# Mutating a minibinder against a bacterial DUF3997 domain-containing protein

Target sequence: MRIPSRAVILAGIFALSGCGNPDKLWEDGNYRVYKRPNSREIIMGYHFGDGGVLGLSEPTVTAAGANARHVVFQVNTSSNYYIVREAAGEGTTLGPFDDKEFENIRRQHSLPPFDWHLRQ

Starting minibinder: MIWRDIVRVLRERYIRNFFILPNPGDAILIDEDIITVDGRRFRIEVYRDPRGSPYLYIKVIEELPPRQ

A model of the two together, with the target as the first chain:
């Protein structure tokens, strides 16, 4: 709740005309794949918990996955990235890598598989 | 940690929730300002969604000292 719950509830009622929060398509901790409202843009973001989100990628995120140390995501089915998670904050994002490079990196660093894919 | 501090400063200035993005797309510029976070200067451009989203879109650009 970014505003006192009673005020947010009243504003939320008026916003039922379809202008709402970005859809969360996938999440792990503070990392989330967002679809922007009224847009085809799908991005990886880091949510700070107070209503501010830092965008971490260009659109369009087509796959994502995570484990305790890493987040992985793919842009436009062909550009692969991984994030080194830190105790606090957005971590460090590395990429892009093509599929061949990424498979080697996945083995080298024990990166997680993609556990979510955007439906075609 | 700079992004958490930037978000905190922006949270203090704006009531609406926001996304920090490098490219706000078709959003409409409504405000510009300079903020200082941890001794670093940032220009911010604040945009609204023409389609009525409750979110602001904020572009953050670090201002390097001008070459003298």

All structures and binding effects here were computed, not measured, and would need testing in the laboratory.

## 1. Met1Asn + Ile34Thr + Arg51Gln

This design ranked better than the start and became the running best. At the binder's N-terminus, Met1 had only grazed target Ala88, whereas the polar Asn1 hydrogen-bonded to target Glu90. Binder position 34 made no lasting target contact, and Gln51 rested against target Asn38 as arginine had. The new hydrogen bond may have helped, but no mutation was tested alone.

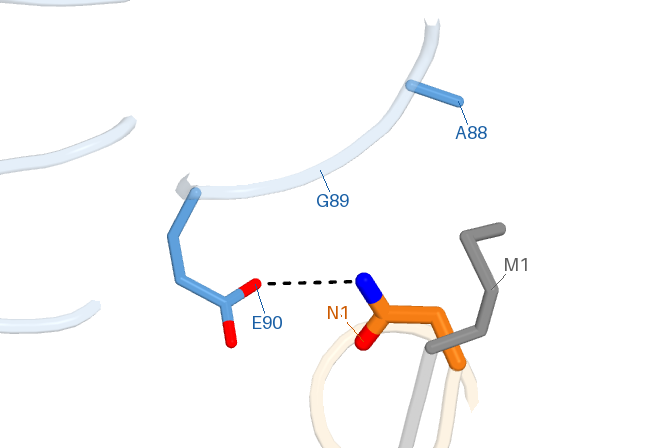
Met1Asn near target Ala88, Gly89 and Glu90, with the old side chain gray, the new one orange and target residues blue. Each close-up shows one of several predicted models, with close polar atoms joined by dashes; the discussion ignores those that don't recur across predictions.

## 2. Arg11His + Phe18Tyr + Phe19Leu

Predicted binding was greatly reduced, and no reliable complex emerged. In the running best, binder Arg11 hydrogen-bonded to the target's Asp50 backbone. On the binder's first strand, Phe18 paired with the backbone of target Gly51 and Val53, while Phe19 lay against target Pro22, Tyr34 and Val53. Disturbing any of these could have been responsible.

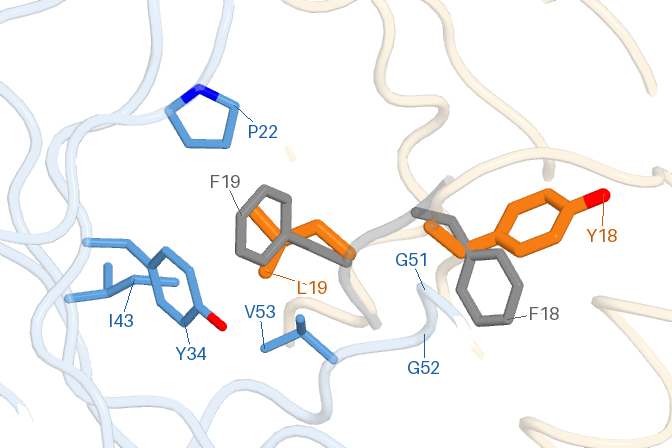
Phe18Tyr and Phe19Leu, overlaid on the earlier pose, near target Pro22, Tyr34 and Val53.

## 3. Trp3Asn

The result was a poorer predicted binder. Trp3, on the binder's helix, had leaned on target Leu54 and Glu90. Asparagine touched both and added a hydrogen bond to Glu90, which probably could not compensate for losing a broad ring against the nonpolar leucine.

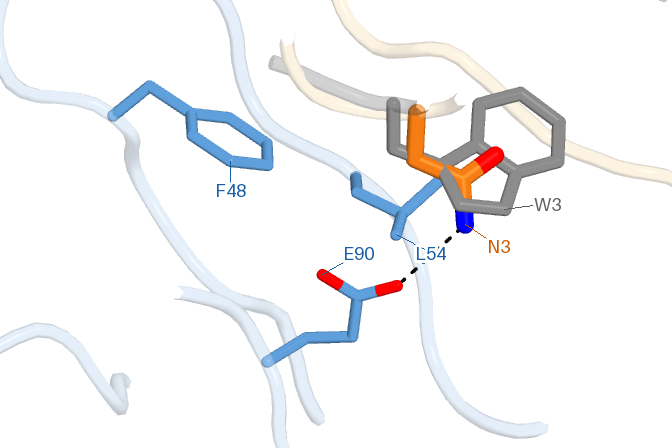
Trp3Asn beside target Phe48, Leu54 and Glu90.

## 4. Val7Ala + Arg11Lys + Ile15Asp

Predicted affinity increased, making this the running best. On the binder's helix, Ala7 kept valine's contact with target Phe48 but lost that with Gly52. Lys11 only brushed target Asp50, giving up arginine's hydrogen bond, and binder position 15 had no persistent contact before or after. These sparser contacts did not explain the gain.

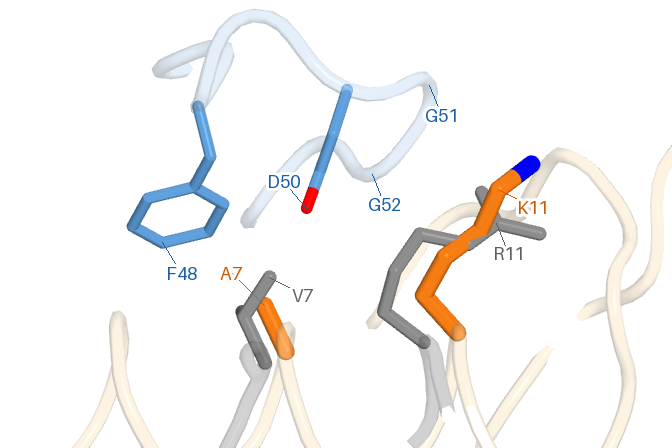
Val7Ala and Arg11Lys near target Phe48, Asp50 and Gly52.

## 5. Asn1Leu + Lys11Asn + Ile20Leu

This combination ranked far worse. Binder Leu1 could not keep the hydrogen bond to target Glu90, though Asn11 settled against target Asp50. Binder Leu20 preserved isoleucine's backbone pairing with target Val53 and Gly55 and its contact with Leu54. Elsewhere, binder Asp49 met target Asn38, but hydrogen bonds from binder Pro24 to target Arg36 and binder Ser53 to target Gly20 disappeared. The lost polar contacts may have contributed.

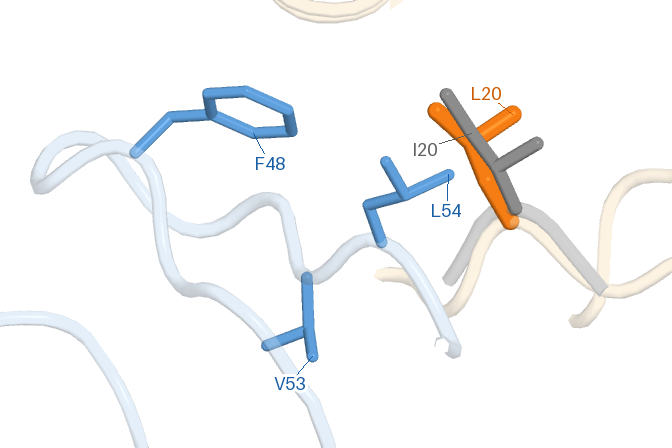
Ile20Leu beside target Phe48, Val53 and Leu54.

## 6. Lys11Arg

Restoring arginine reduced predicted binding. Binder Arg11 regained its packing and backbone hydrogen bond with target Asp50, so the contacts did not account for the drop. This isolated reversal suggested that lysine had contributed to the gain in design 4.

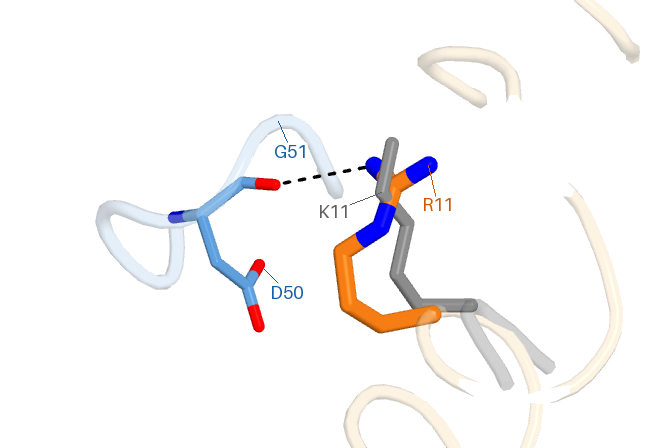
Lys11Arg next to target Asp50 and Gly51.

## 7. Leu21Ile

Predicted affinity decreased. Leu21, just past the binder's first strand, had rested on target Arg36, while isoleucine only skimmed Arg36, Ile43 and Gly55. The two residues are equal in size, so branching closer to the backbone probably made a poorer fit.

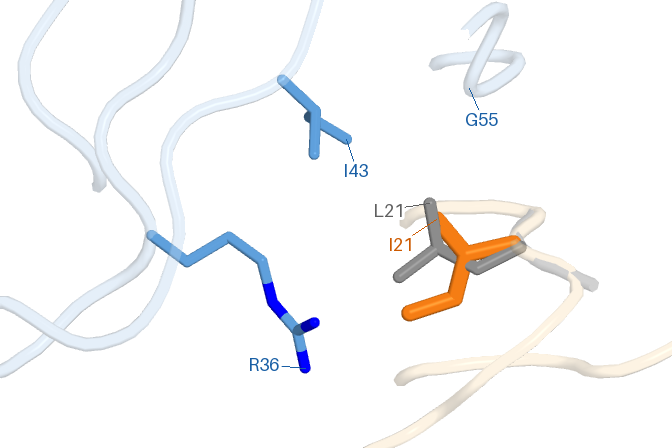
Leu21Ile among target Arg36, Ile43 and Gly55.

## 8. Phe18Asn + Ser53Asn + Tyr55Phe

The design was a much poorer predicted binder, with no dependable placement on the target. The mutations altered binder Phe18 in the paired strand and two binder loop residues: Ser53, which had hydrogen-bonded to target Gly20 and touched Pro37, and Tyr55, which had lain against target Pro22. Their effects could not be separated.

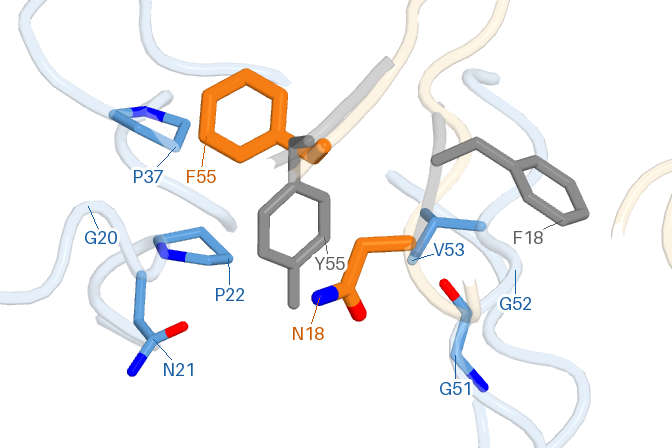
Phe18Asn and Tyr55Phe, overlaid on the earlier pose, near target Pro22, Gly51 and Val53.

## 9. Phe19Tyr

Predicted affinity fell sharply. Binder Phe19 had nestled among target Pro22, Tyr34, Ile43 and Val53. Tyrosine exchanged Pro22 for target Ile13, the binder shifted, and its Leu21 left target Arg36. The added hydroxyl probably fitted badly in this largely nonpolar patch.

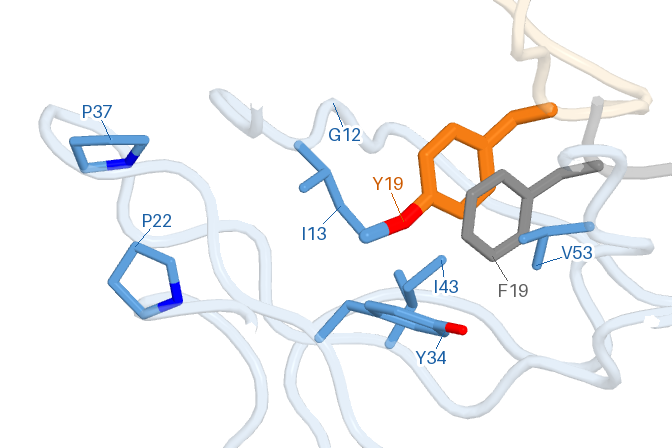
Phe19Tyr among target Ile13, Pro22, Tyr34, Ile43 and Val53.

## 10. Leu21Phe

This mutation was expected to reduce affinity greatly. Binder Phe21 lay against target Ile43 instead of Arg36. Together with the isoleucine result, this suggested that the site needed leucine's shape, beyond simple hydrophobicity.

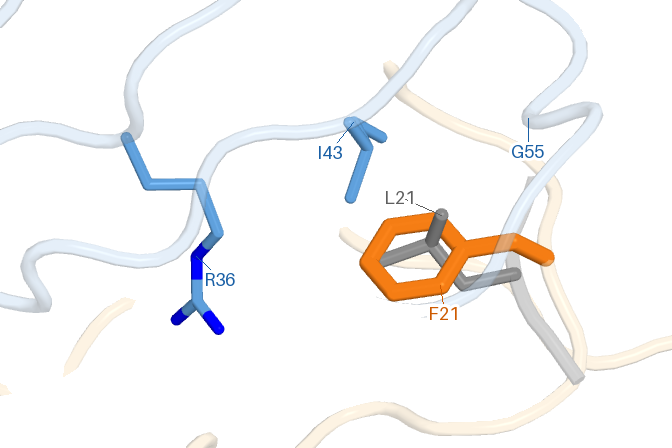
Leu21Phe near target Arg36, Ile43 and Gly55.

## 11. Asn17Phe + Phe19Glu + Phe42Leu

Predicted binding was strongly reduced. Binder Phe17 kept asparagine's contact with target Gly51 and added Asn21, while binder position 42 made no steady contact. Binder Glu19 formed a hydrogen bond to target Tyr34 and a salt bridge with Arg36, but lost phenylalanine's packing on Pro22, Tyr34 and Ile43. Binder Leu21 and Pro24 also released target Arg36. Placing a charge in the nonpolar patch plausibly cost more than the new bonds returned, though it was not tested alone.

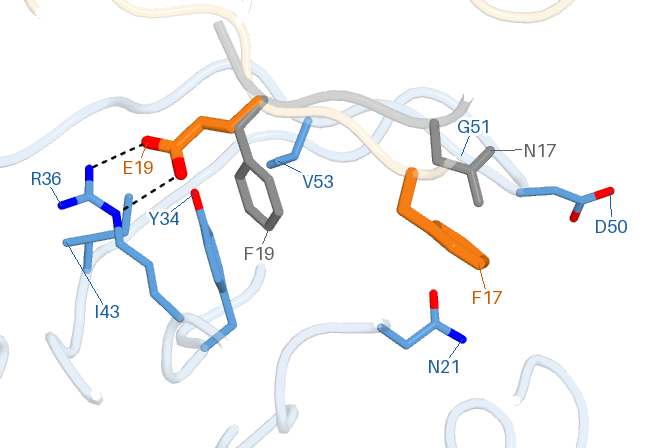
Asn17Phe and Phe19Glu near target Asn21, Tyr34, Arg36 and Gly51.

## 12. Phe18Met

Predicted binding improved, and this design became the running best. Binder Met18 kept the backbone pairing with target Val53 but lost phenylalanine's contacts with Gly51 and Gly52. As the binder shifted, its Asp26 formed a salt bridge with target Arg36, its Leu21 reached target Ile43, and its Tyr55 met target Val53. In exchange, binder Ala7, Phe19 and Ser53 released target Phe48, Pro22 and Gly20, respectively. The flexible methionine may have allowed a better overall fit.

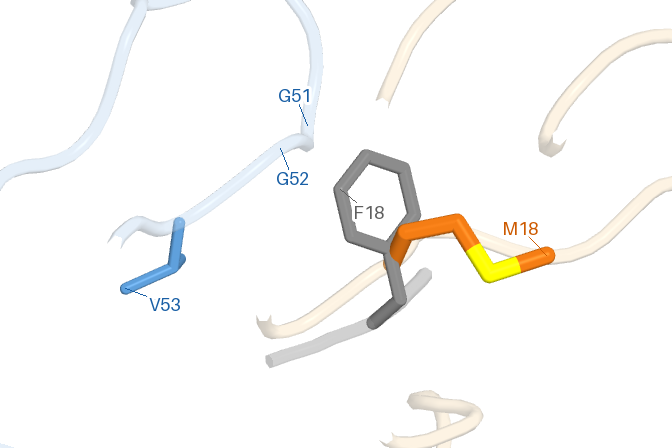
Phe18Met alongside target Gly51, Gly52 and Val53.

## 13. Arg4Phe + Arg8Gln + Phe19Ile

The design ranked far below the running best and had no trustworthy bound arrangement. Binder Arg4 and Arg8 had formed salt bridges with target Asp50, which neutral replacements cannot make. The ring of binder Phe19, previously against target Tyr34 and Val53, was also gone. Either loss could have mattered.

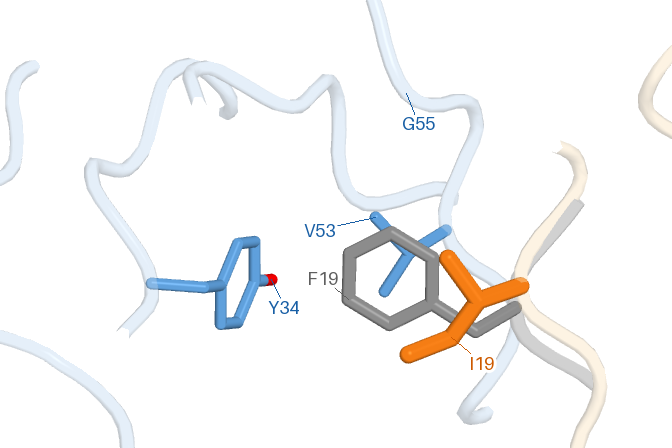
Phe19Ile near target Tyr34, Val53 and Gly55.

## 14. Asn1Met + Ile20Arg + Ala27Asp

Predicted affinity dropped steeply, and the complex could not be modelled reliably. Binder Asn1 had hydrogen-bonded to target Glu90, and binder Ala27 had just grazed target Arg36. Binder Ile20 had sat in the paired strand against target Leu54. A charged arginine beside that leucine was a plausible but unproven cause.

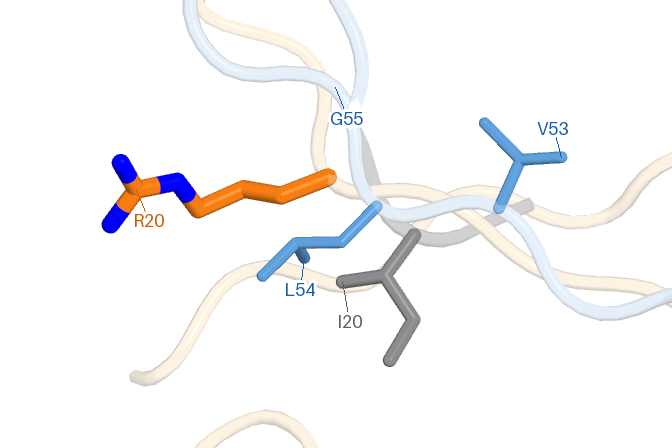
Ile20Arg beside target Val53, Leu54 and Gly55.

## 15. Phe19Tyr

On the Met18 background, this mutation gave a far poorer predicted binder. Binder Tyr19 still touched target Tyr34 and Val53, but the binder moved and its Tyr55 lost target Val53. As in design 9, the hydroxyl seemed hard to accommodate.

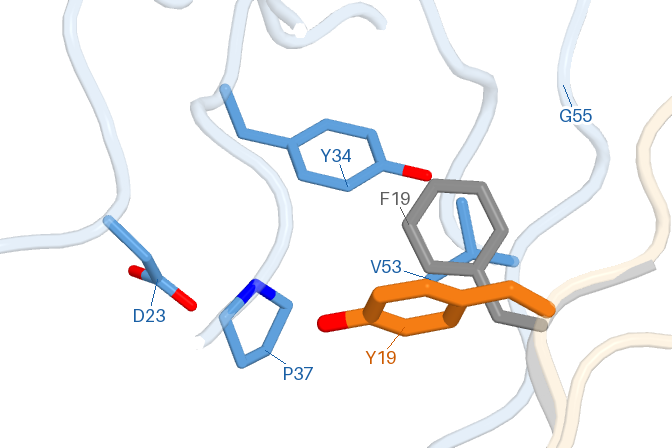
Phe19Tyr near target Tyr34, Pro37 and Val53.

## 16. Asn1Ile + Arg4Met + Gly52Trp

Predicted binding was reduced. Binder Ile1 lost the hydrogen bond to target Glu90, and Met4 stayed on target Phe48 without arginine's salt bridge to Asp50. In a binder loop, Trp52 reached target Cys19, while Asp49 and the Gln51 backbone gained contacts with target Asn38. Binder Ala7 also regained target Phe48. These additions apparently did not offset the polar losses.

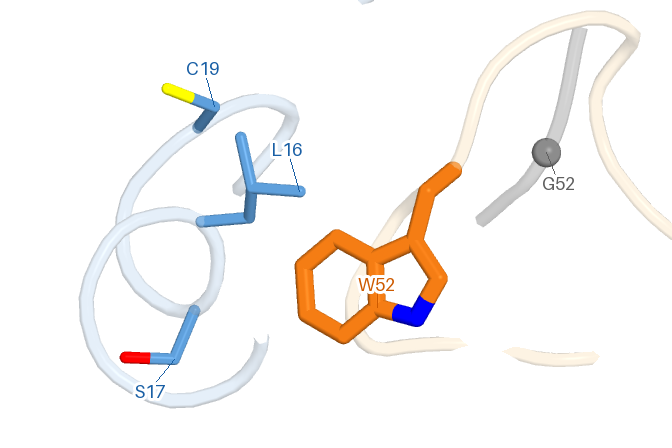
Gly52Trp near target Leu16, Ser17 and Cys19.

## The best design and what the target favors

Design 12 was best overall and ranked far better than the start, with a confidently predicted interface. It carried Met1Asn + Val7Ala + Arg11Lys + Ile15Asp + Phe18Met + Ile34Thr + Arg51Gln.

Final sequence: NIWRDIARVLKERYDRNMFILPNPGDAILIDEDTITVDGRRFRIEVYRDPQGSPYLYIKVIEELPPRQ

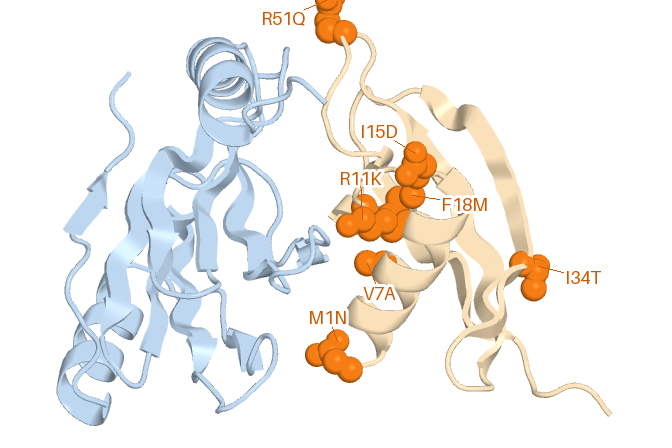
The final complex, with the target pale blue, the binder pale orange and side chains that differ from the start as orange spheres.

The predictions favored a binder strand at positions 18–20, paired with the backbone of target Val53 and Gly55 and carrying nonpolar side chains. Binder Met18 outperformed phenylalanine, Phe19 suited target Tyr34 and Val53, and Ile20 covered target Leu54. Next to this strand, leucine was preferred at binder position 21, and binder Asp26 complemented target Arg36.

On the binder's helix, the predictions favored the large ring of Trp3 against target Phe48 and Leu54, and lysine over arginine at position 11. Binder Arg4 and Arg8 near target Asp50, and Asn1 near target Glu90, also looked worth keeping, although they were changed only in combinations.

The clearest changes to avoid were tyrosine at binder position 19, isoleucine or phenylalanine at 21, and asparagine at 3. Charges at 19 or 20 were also suspect. For predicted binding, an extra hydrogen bond or salt bridge did not appear to repay the loss of well-fitted nonpolar packing.